Biochemist: The target is a thioredoxin-dependent peroxiredoxin from Spiroplasma: MDLKTTPFLFEDNQQHLLSEFQKEKGYILYFFPKAATPGCILETIAYNKHYQEFLQKGYNVIGISRDNPKKQHQFKCDHTVAFPMLCDIDEKLCQHFDVMKQKKMFNNVFMAIERSTFVVDNDFNILQSWQKVKPVGHIEDVLKFLNK

The starting design is a 63-residue minibinder: DREEAKEEVKEALRINKEIQRKAVRIALALPAGSKEGKIMAGILEMLEELEMMLKMLQRDLNQ

Predicted structure:
């Protein structure tokens, strides 16, 4: 899949190319399991707090989940989020970054987004990634990488 | 009985959501890298997992 030419659904219920949000150096893509849950709230607030610093470093931020535009829009409004939120309902982006993982809970097996972050350049080459991210404290790792 | 279990699971889910809201407020009041912040991160993971387990139980009771 060519990310430069593939449109994705966003919280505004419109299809956009990722390049519409391009900045000087690239993107910080963070994947979260479900909007408005405690971990996702804390992670999103952390990215929002540092958003202007990321922009100054040449990176936009995009939050990705499988929530529909109504839920993502409400989540964005509830926390005054300044960056775009992608609604990967068909899991195209999740599959590209291999973030869908099997979860087992007692006798139930289901697929869910493993909390992950990718710093990519404008050609979507991965410059750095983190898997199995904890929502509290992770932002410091991202800032440390970008301040190198 | 089964109807009583359904009502208690519903109440347990409500209580879990209240604890989640307080846990978020506590986490926002603490430095992310602090010892207390790390404890709260663990508590939030446990609360989210508990919610999933309670919802699975609720679904099974409603069948």
């Amino acid at each position: 899949m060519d990310l430069k030419t593939t449109p994705f659904l966003f919280e505004d219920n419109q299809q956009h190319l990722l390049s519409e949000f391009q900045k000087e150096k690239g993107y910080i893509l963070y994947f979260f399991p479900k909007a408005a849950t405690p971990g996702c709230i804390l992670e999103t607030i952390a990215y929002n707090k540092h958003y202007q610093e990321f922009l100054q470093k040449g990176y936009n931020v995009i939050g990705i989940s499988r929530d529909n535009p109504k839920k993502q829009h409400q989540f964005k409004c509830d926390h005054t989020v300044a960056f775009p939120m992608l609604c990967d309902i068909d899991e195209k982006l999740c599959q590209h970054f291999d973030v869908m993982k099997q979860k087992k809970m007692f006798n139930n097996v289901f697929m869910a987004i493993e909390r992950s972050t990718f710093v990519v350049d404008n050609d979507f080459n991965i410059l750095q990634s983190w898997q199995k991210v904890k929502p509290v404290g992770h932002i410091e790792d991202v800032l440390k990488f970008l301040n190198k | 009985d089964r109807e009583e279990a359904k009502e208690e699971v519903k109440e347990a889910l409500r209580i879990n959501k209240e604890i989640q809201r307080k846990a978020v407020r506590i986490a926002l009041a603490l430095p992310a890298g602090s010892k207390e912040g790390k404890i709260m991160a663990g508590i939030l993971e446990m609360l989210e997992e508990l919610e999933m387990m309670l919802k699975m139980l609720q679904r099974d009771l409603n069948q």

Structural biologist: The structures and binding effects here all come from computed models of the interface, not from measurements.

Biochemist: The first step is L44V, in the binder's second helix, where the leucine rests against target P38 and L42. Is this variant expected to bind less well than the starting design?

Structural biologist: No, better binding is predicted, and this becomes the current lead. Valine keeps the contact with P38 and gives up L42. A shorter hydrophobic side chain may let the helix settle more comfortably against the proline.

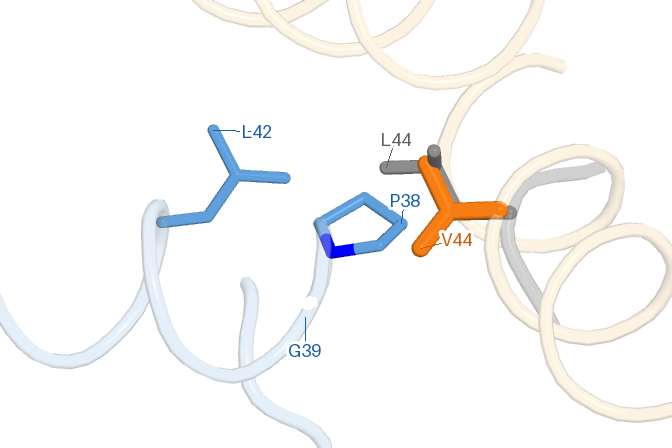
L44V beside target P38, G39 and L42, with the old side chain gray, the new one orange and target residues blue. In every panel, a dashed line is a polar contact in that particular model; the text follows the consensus of the predictions, so the two can differ.

Biochemist: In the first helix, binder V24 also touches target P38. Tell me plainly whether V24L helps or harms.

Structural biologist: It harms predicted binding. Leucine meets target I41 and L42 instead of P38, which suggests that the longer side chain fits poorly beside the proline.

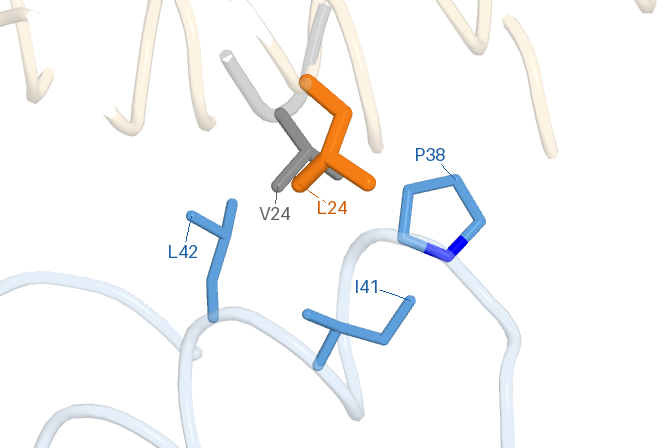
V24L with target P38, I41 and L42.

Biochemist: True or false: V24W, replacing that same valine next to target P38, would outperform the current lead.

Structural biologist: False, it is predicted to underperform badly. No reliable bound arrangement emerges, so I can't name new contacts. Taken with leucine, the result suggests limited room here.

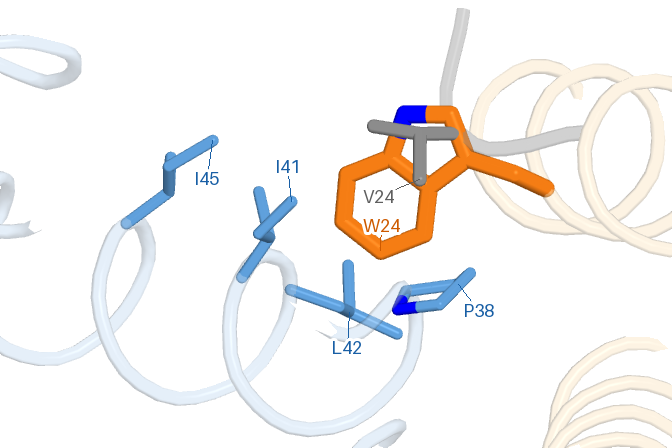
V24W with target P38, I41, L42 and I45.

Biochemist: Binder E45, in the second helix, forms a salt bridge with target K134. How's binding affected by E45Q?

Structural biologist: It isn't, really, in the prediction. The neutral glutamine makes no lasting target contact, so this salt bridge seems to contribute little. The lead keeps E45.

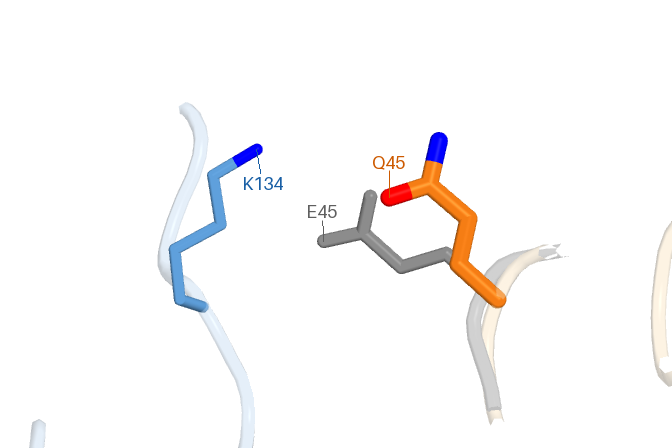
E45Q with target K134.

Biochemist: Imagine the current lead with A27V, E48Y and E49W. Binder A27 touches target L42, E48 lies against target P38 and hydrogen-bonds to the G39 backbone, and E49 grazes target M105. How would predicted affinity compare?

Structural biologist: Predicted affinity is roughly unchanged, and none is kept. V27 still touches target L42, now joined by binder V44. Y48 lies against target T37 and P38 without the hydrogen bond, and W49 rests on M105. Added packing may offset the lost bond, but the individual effects can't be separated.

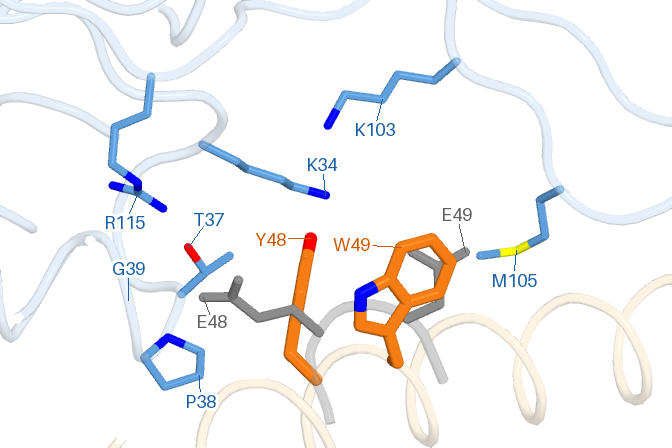
E48Y and E49W with target T37, P38, G39 and M105.

Biochemist: Farther along the second helix, binder M56 contacts target M105 and N108. Is M56V predicted to be the better binder?

Structural biologist: No, it is predicted comparable, so M56 stays. Valine holds on to M105 but loses N108, while binder V44 picks up target L42. Methionine's full reach appears unnecessary.

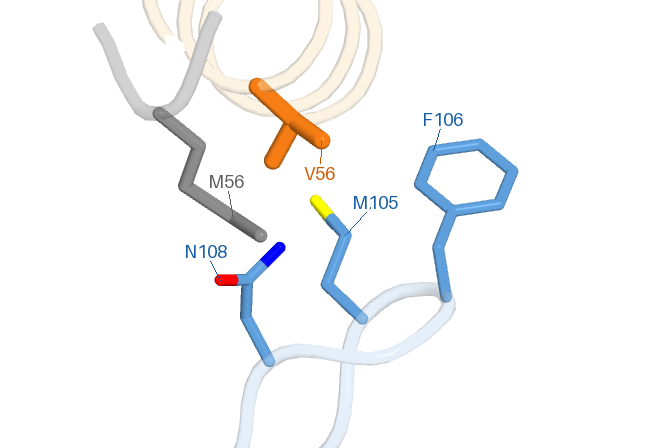
M56V with target M105, F106 and N108.

Biochemist: The next step combines K17N, E48Y and K55W. Binder K17 brushes target A36, E48 engages target P38 and G39, and K55 sits near the similarly charged target K34. Is this variant expected to bind less well than the current lead?

Structural biologist: Yes, its predicted binding is weaker. The binder can't be placed with confidence, so contacts offer no explanation, and no single replacement can take the blame.

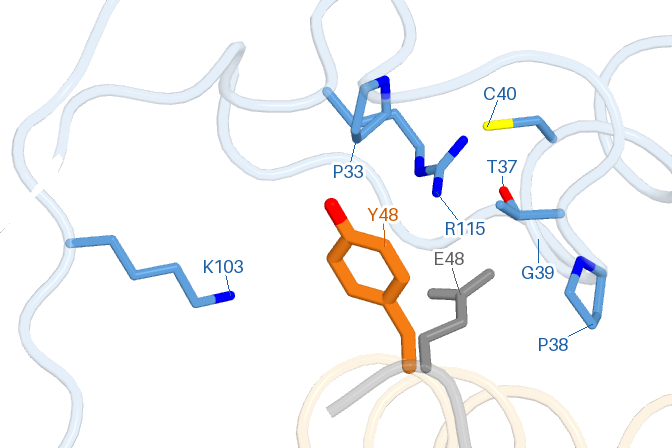
E48Y with target T37, P38, G39 and R115.

Biochemist: Do E48L, E49F and M52F together help or harm? Binder E48 bonds to the target G39 backbone, E49 skims target M105, and M52 lies across target K103, M105 and F110.

Structural biologist: They harm predicted binding severely, leaving no dependable picture of the complex. Losing the hydrogen-bonding carboxylate while adding rigid rings could be responsible, though that is only an inference.

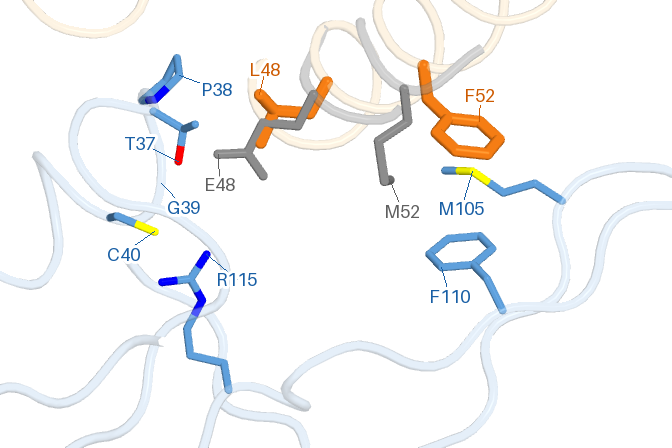
M52F and E48L with target P38, G39, M105 and F110.

Biochemist: True or false: M52T alone, shortening the side chain that spans target K103, M105 and F110, would outperform the current lead.

Structural biologist: False, the two are predicted to tie, and M52 stays. Threonine reaches only M105, so the wider coverage of these target strands seems dispensable.

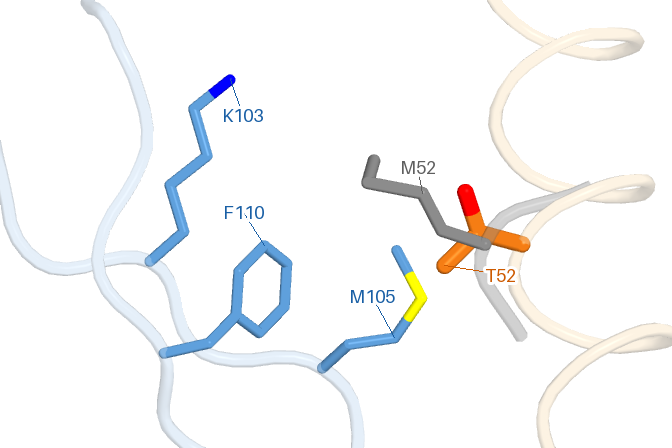
M52T with target K103, M105 and F110.

Biochemist: Binder L28 sits against target L42 and I45, E45 pairs with target K134, and M53 touches target M105 and F106. How's binding affected by L28F, E45R and M53S?

Structural biologist: Very negatively, by prediction, and the bound position is uncertain. Phenylalanine might crowd the target helix, arginine might repel K134, and serine might sacrifice hydrophobic contact. This step doesn't distinguish among those possibilities.

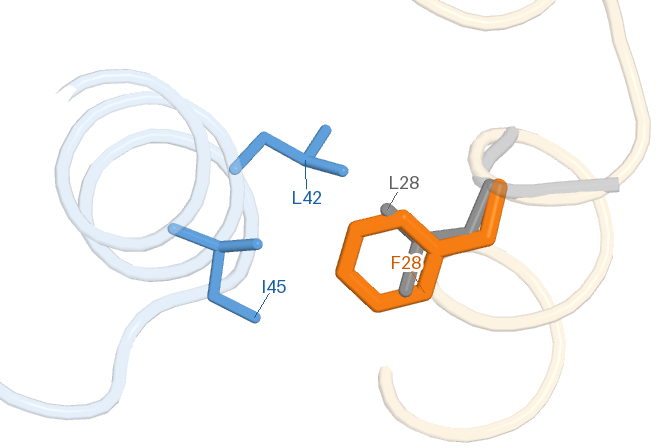
L28F with target L42 and I45.

Biochemist: Imagine only A27G, removing the first-helix methyl group that touches target L42. How would modelled affinity compare?

Structural biologist: Predicted affinity is lower than the current lead's, with no trustworthy placement of the binder. Glycine offers no side chain for packing and tends to loosen helices, and either could matter.

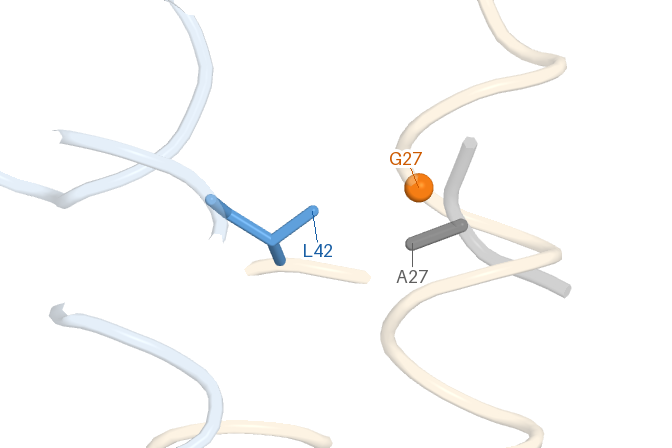
A27G with target L42.

Biochemist: Back in the second helix, binder M53 contacts target M105 and F106. Is M53V predicted to be the better binder?

Structural biologist: No, it is predicted comparable and isn't carried forward. Valine reaches the same partners, so a smaller hydrophobic group apparently suffices.

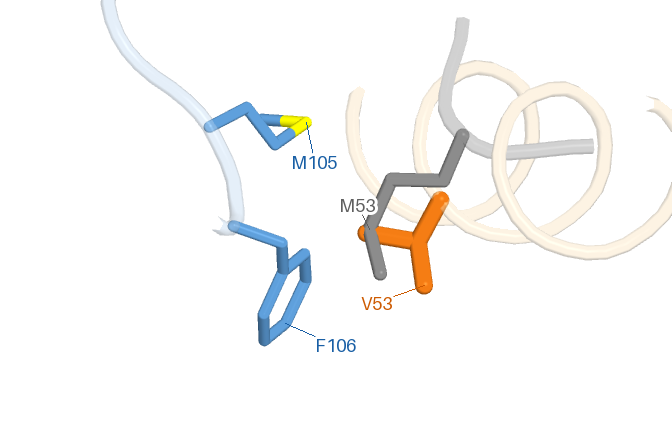
M53V with target M105 and F106.

Biochemist: Binder A41, early in the second helix, touches V136 in a target loop. Is the A41N variant expected to bind less well?

Structural biologist: No, far better binding is predicted, and it becomes the current lead, retaining V44. Asparagine nestles against target K134 and V136 and hydrogen-bonds to the V136 backbone. Binder E48 also gains packing and a hydrogen bond with target T37. The amide probably anchors the helix in a position that suits both target loops.

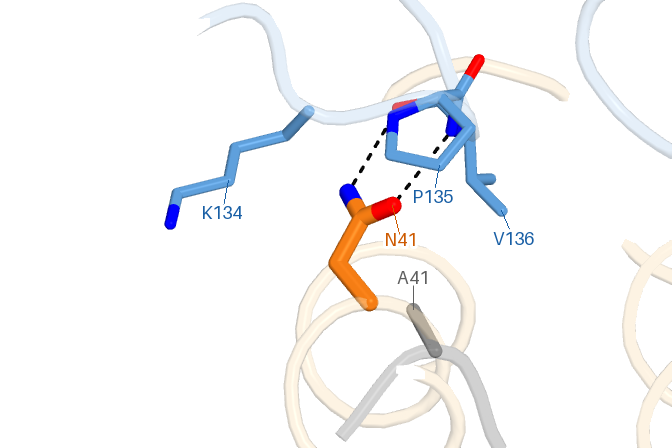
A41N with target K134, P135 and V136.

Biochemist: N41I replaces that asparagine, with its target K134 contact and V136 backbone bond. Plainly, does it help or harm?

Structural biologist: It harms predicted binding greatly. Isoleucine still touches V136, but its side chain cannot hydrogen-bond, and binder E48 loses its bond to target T37. Hydrophobic contact seems a poor substitute here.

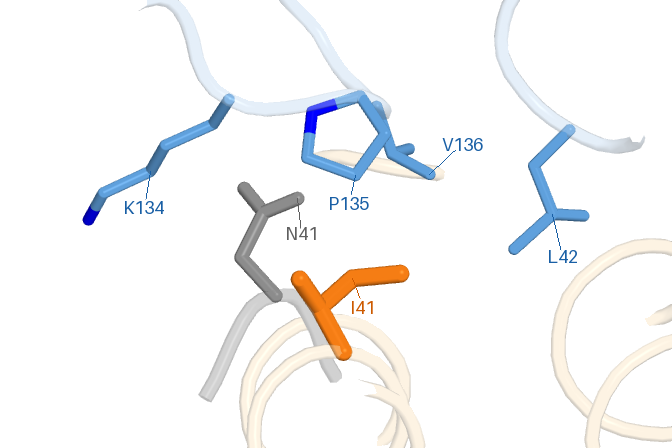
Binder N41I with target L42, K134, P135 and V136.

Biochemist: Binder V44 rests on target P38, E45 pairs with target K134, and E48 engages target T37, P38 and G39. True or false: V44G, E45L and E48H together would outperform the current lead.

Structural biologist: False, the variant is expected to fall far short. G44 hardly reaches P38, L45 has no stable partner, and H48 touches T37 without glutamate's hydrogen bonds. Since E45Q loses the salt bridge with little effect, I suspect the other replacements more, though neither is isolated.

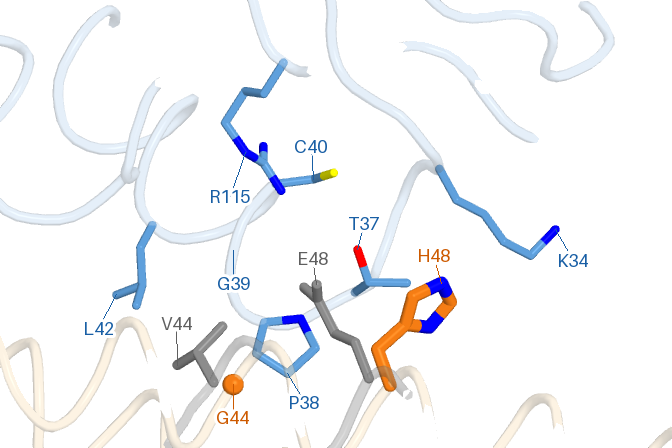
E48H and V44G with target T37, P38, G39 and L42.

Biochemist: Return to binder N41, lying against target K134 and bonded to V136. How's binding affected by N41Y?

Structural biologist: Very negatively, in the models. Tyrosine spreads over target K134, P135 and V136 but lacks the backbone bond. Binder E48 also loses target T37, and binder V24 loses target L42. The ring may push the binder out of alignment, costing more than its added surface returns.

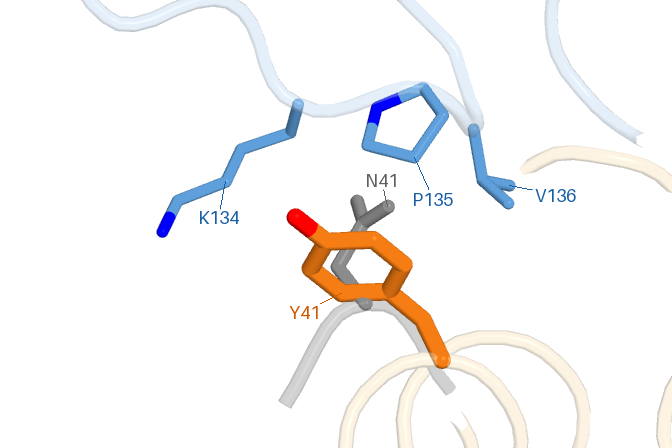
N41Y with target K134, P135 and V136.

Biochemist: In the current lead, binder M52 touches target M105 and F110. Imagine changing only that, to give M52E. How would predicted affinity compare?

Structural biologist: Computed affinity is comparable, so the lead stands. Glutamate keeps only M105, as threonine does, again suggesting a tolerant position.

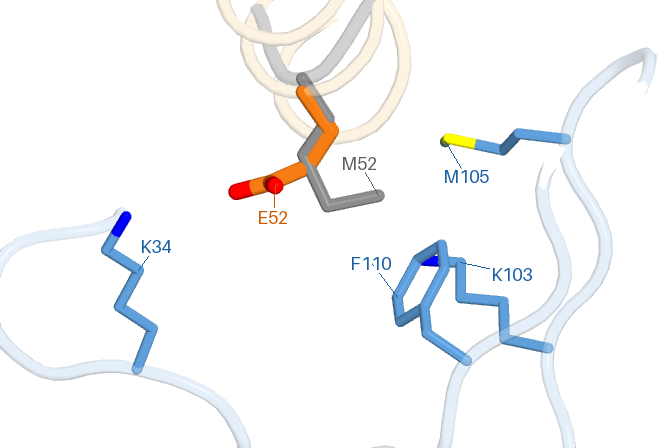
M52E with target K34, K103, M105 and F110.

Biochemist: Binder G33 sits in the loop between the helices, with no consistent target contact. Is G33H predicted to be the better binder?

Structural biologist: No, it is predicted comparable, and G33 stays. Histidine reaches target E140, and binder K17 gains a hydrogen bond to the target A36 backbone. The contacts don't explain why no benefit follows.

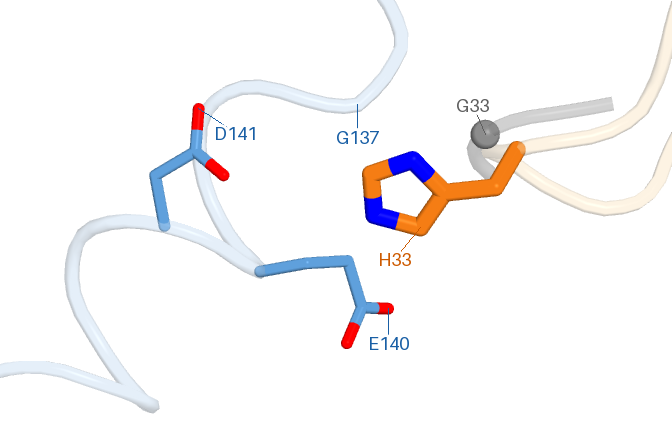
G33H with target G137, E140 and D141.

Biochemist: Now take E49D, M53A and K55E. Binder E49 forms a salt bridge with target K103, both E49 and M53 touch target M105, and K55 lies near target K34. Is this variant expected to bind less well than the current lead?

Structural biologist: No, better binding is predicted, and all three enter the current lead. D49 keeps both partners, A53 touches target F106 instead of M105, and E55 forms a salt bridge with K34. Binder E51 also pairs with K34, and binder K17 bonds to the target A36 backbone. Turning repulsion into attraction is a plausible reason, but K55E is never assessed alone.

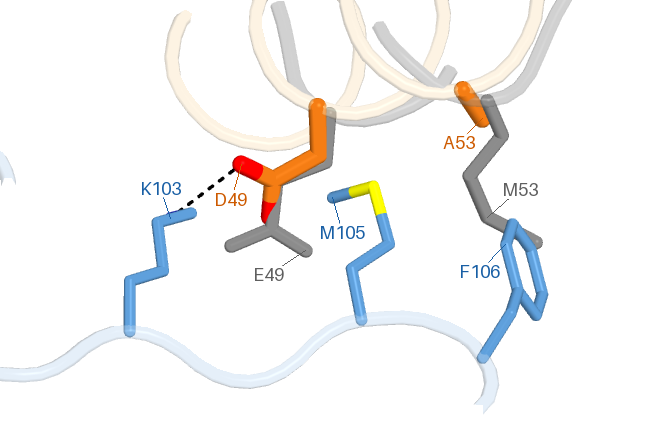
E49D and M53A with target K103, M105 and F106.

Biochemist: Which design ranks highest overall?

Structural biologist: The one carrying A41N, L44V, E49D, M53A and K55E, which has a confidently modelled interface and is predicted to bind far better than the start: DREEAKEEVKEALRINKEIQRKAVRIALALPAGSKEGKIMNGIVEMLEDLEMALEMLQRDLNQ

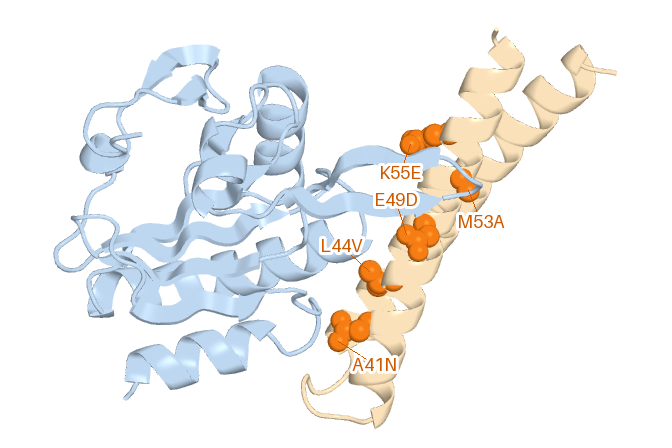
The whole final complex, with the target pale blue, the binder pale orange and side chains that differ from the start as orange spheres.

Biochemist: So what does this target want from a binder?

Structural biologist: The predictions favor compact hydrophobic side chains around target P38 and L42: valine at binder positions 24 and 44 and alanine at 27, with L28 alongside reaching target I45. They strongly favor asparagine at binder position 41, bonding to the target V136 backbone. The best design also keeps binder E48 against target T37, G39 and R115, although that position is only ever changed in combinations.

Acidic residues at binder positions 49, 51 and 55 appear to suit target K103 and K34. Binder positions 52, 53 and 56, around target M105 and F106, each tolerate a smaller side chain, and position 45 can do without its salt bridge. The predictions argue against larger side chains at binder position 24, glycine at 27, and trading the hydrogen bond at 41 for hydrophobic or aromatic bulk.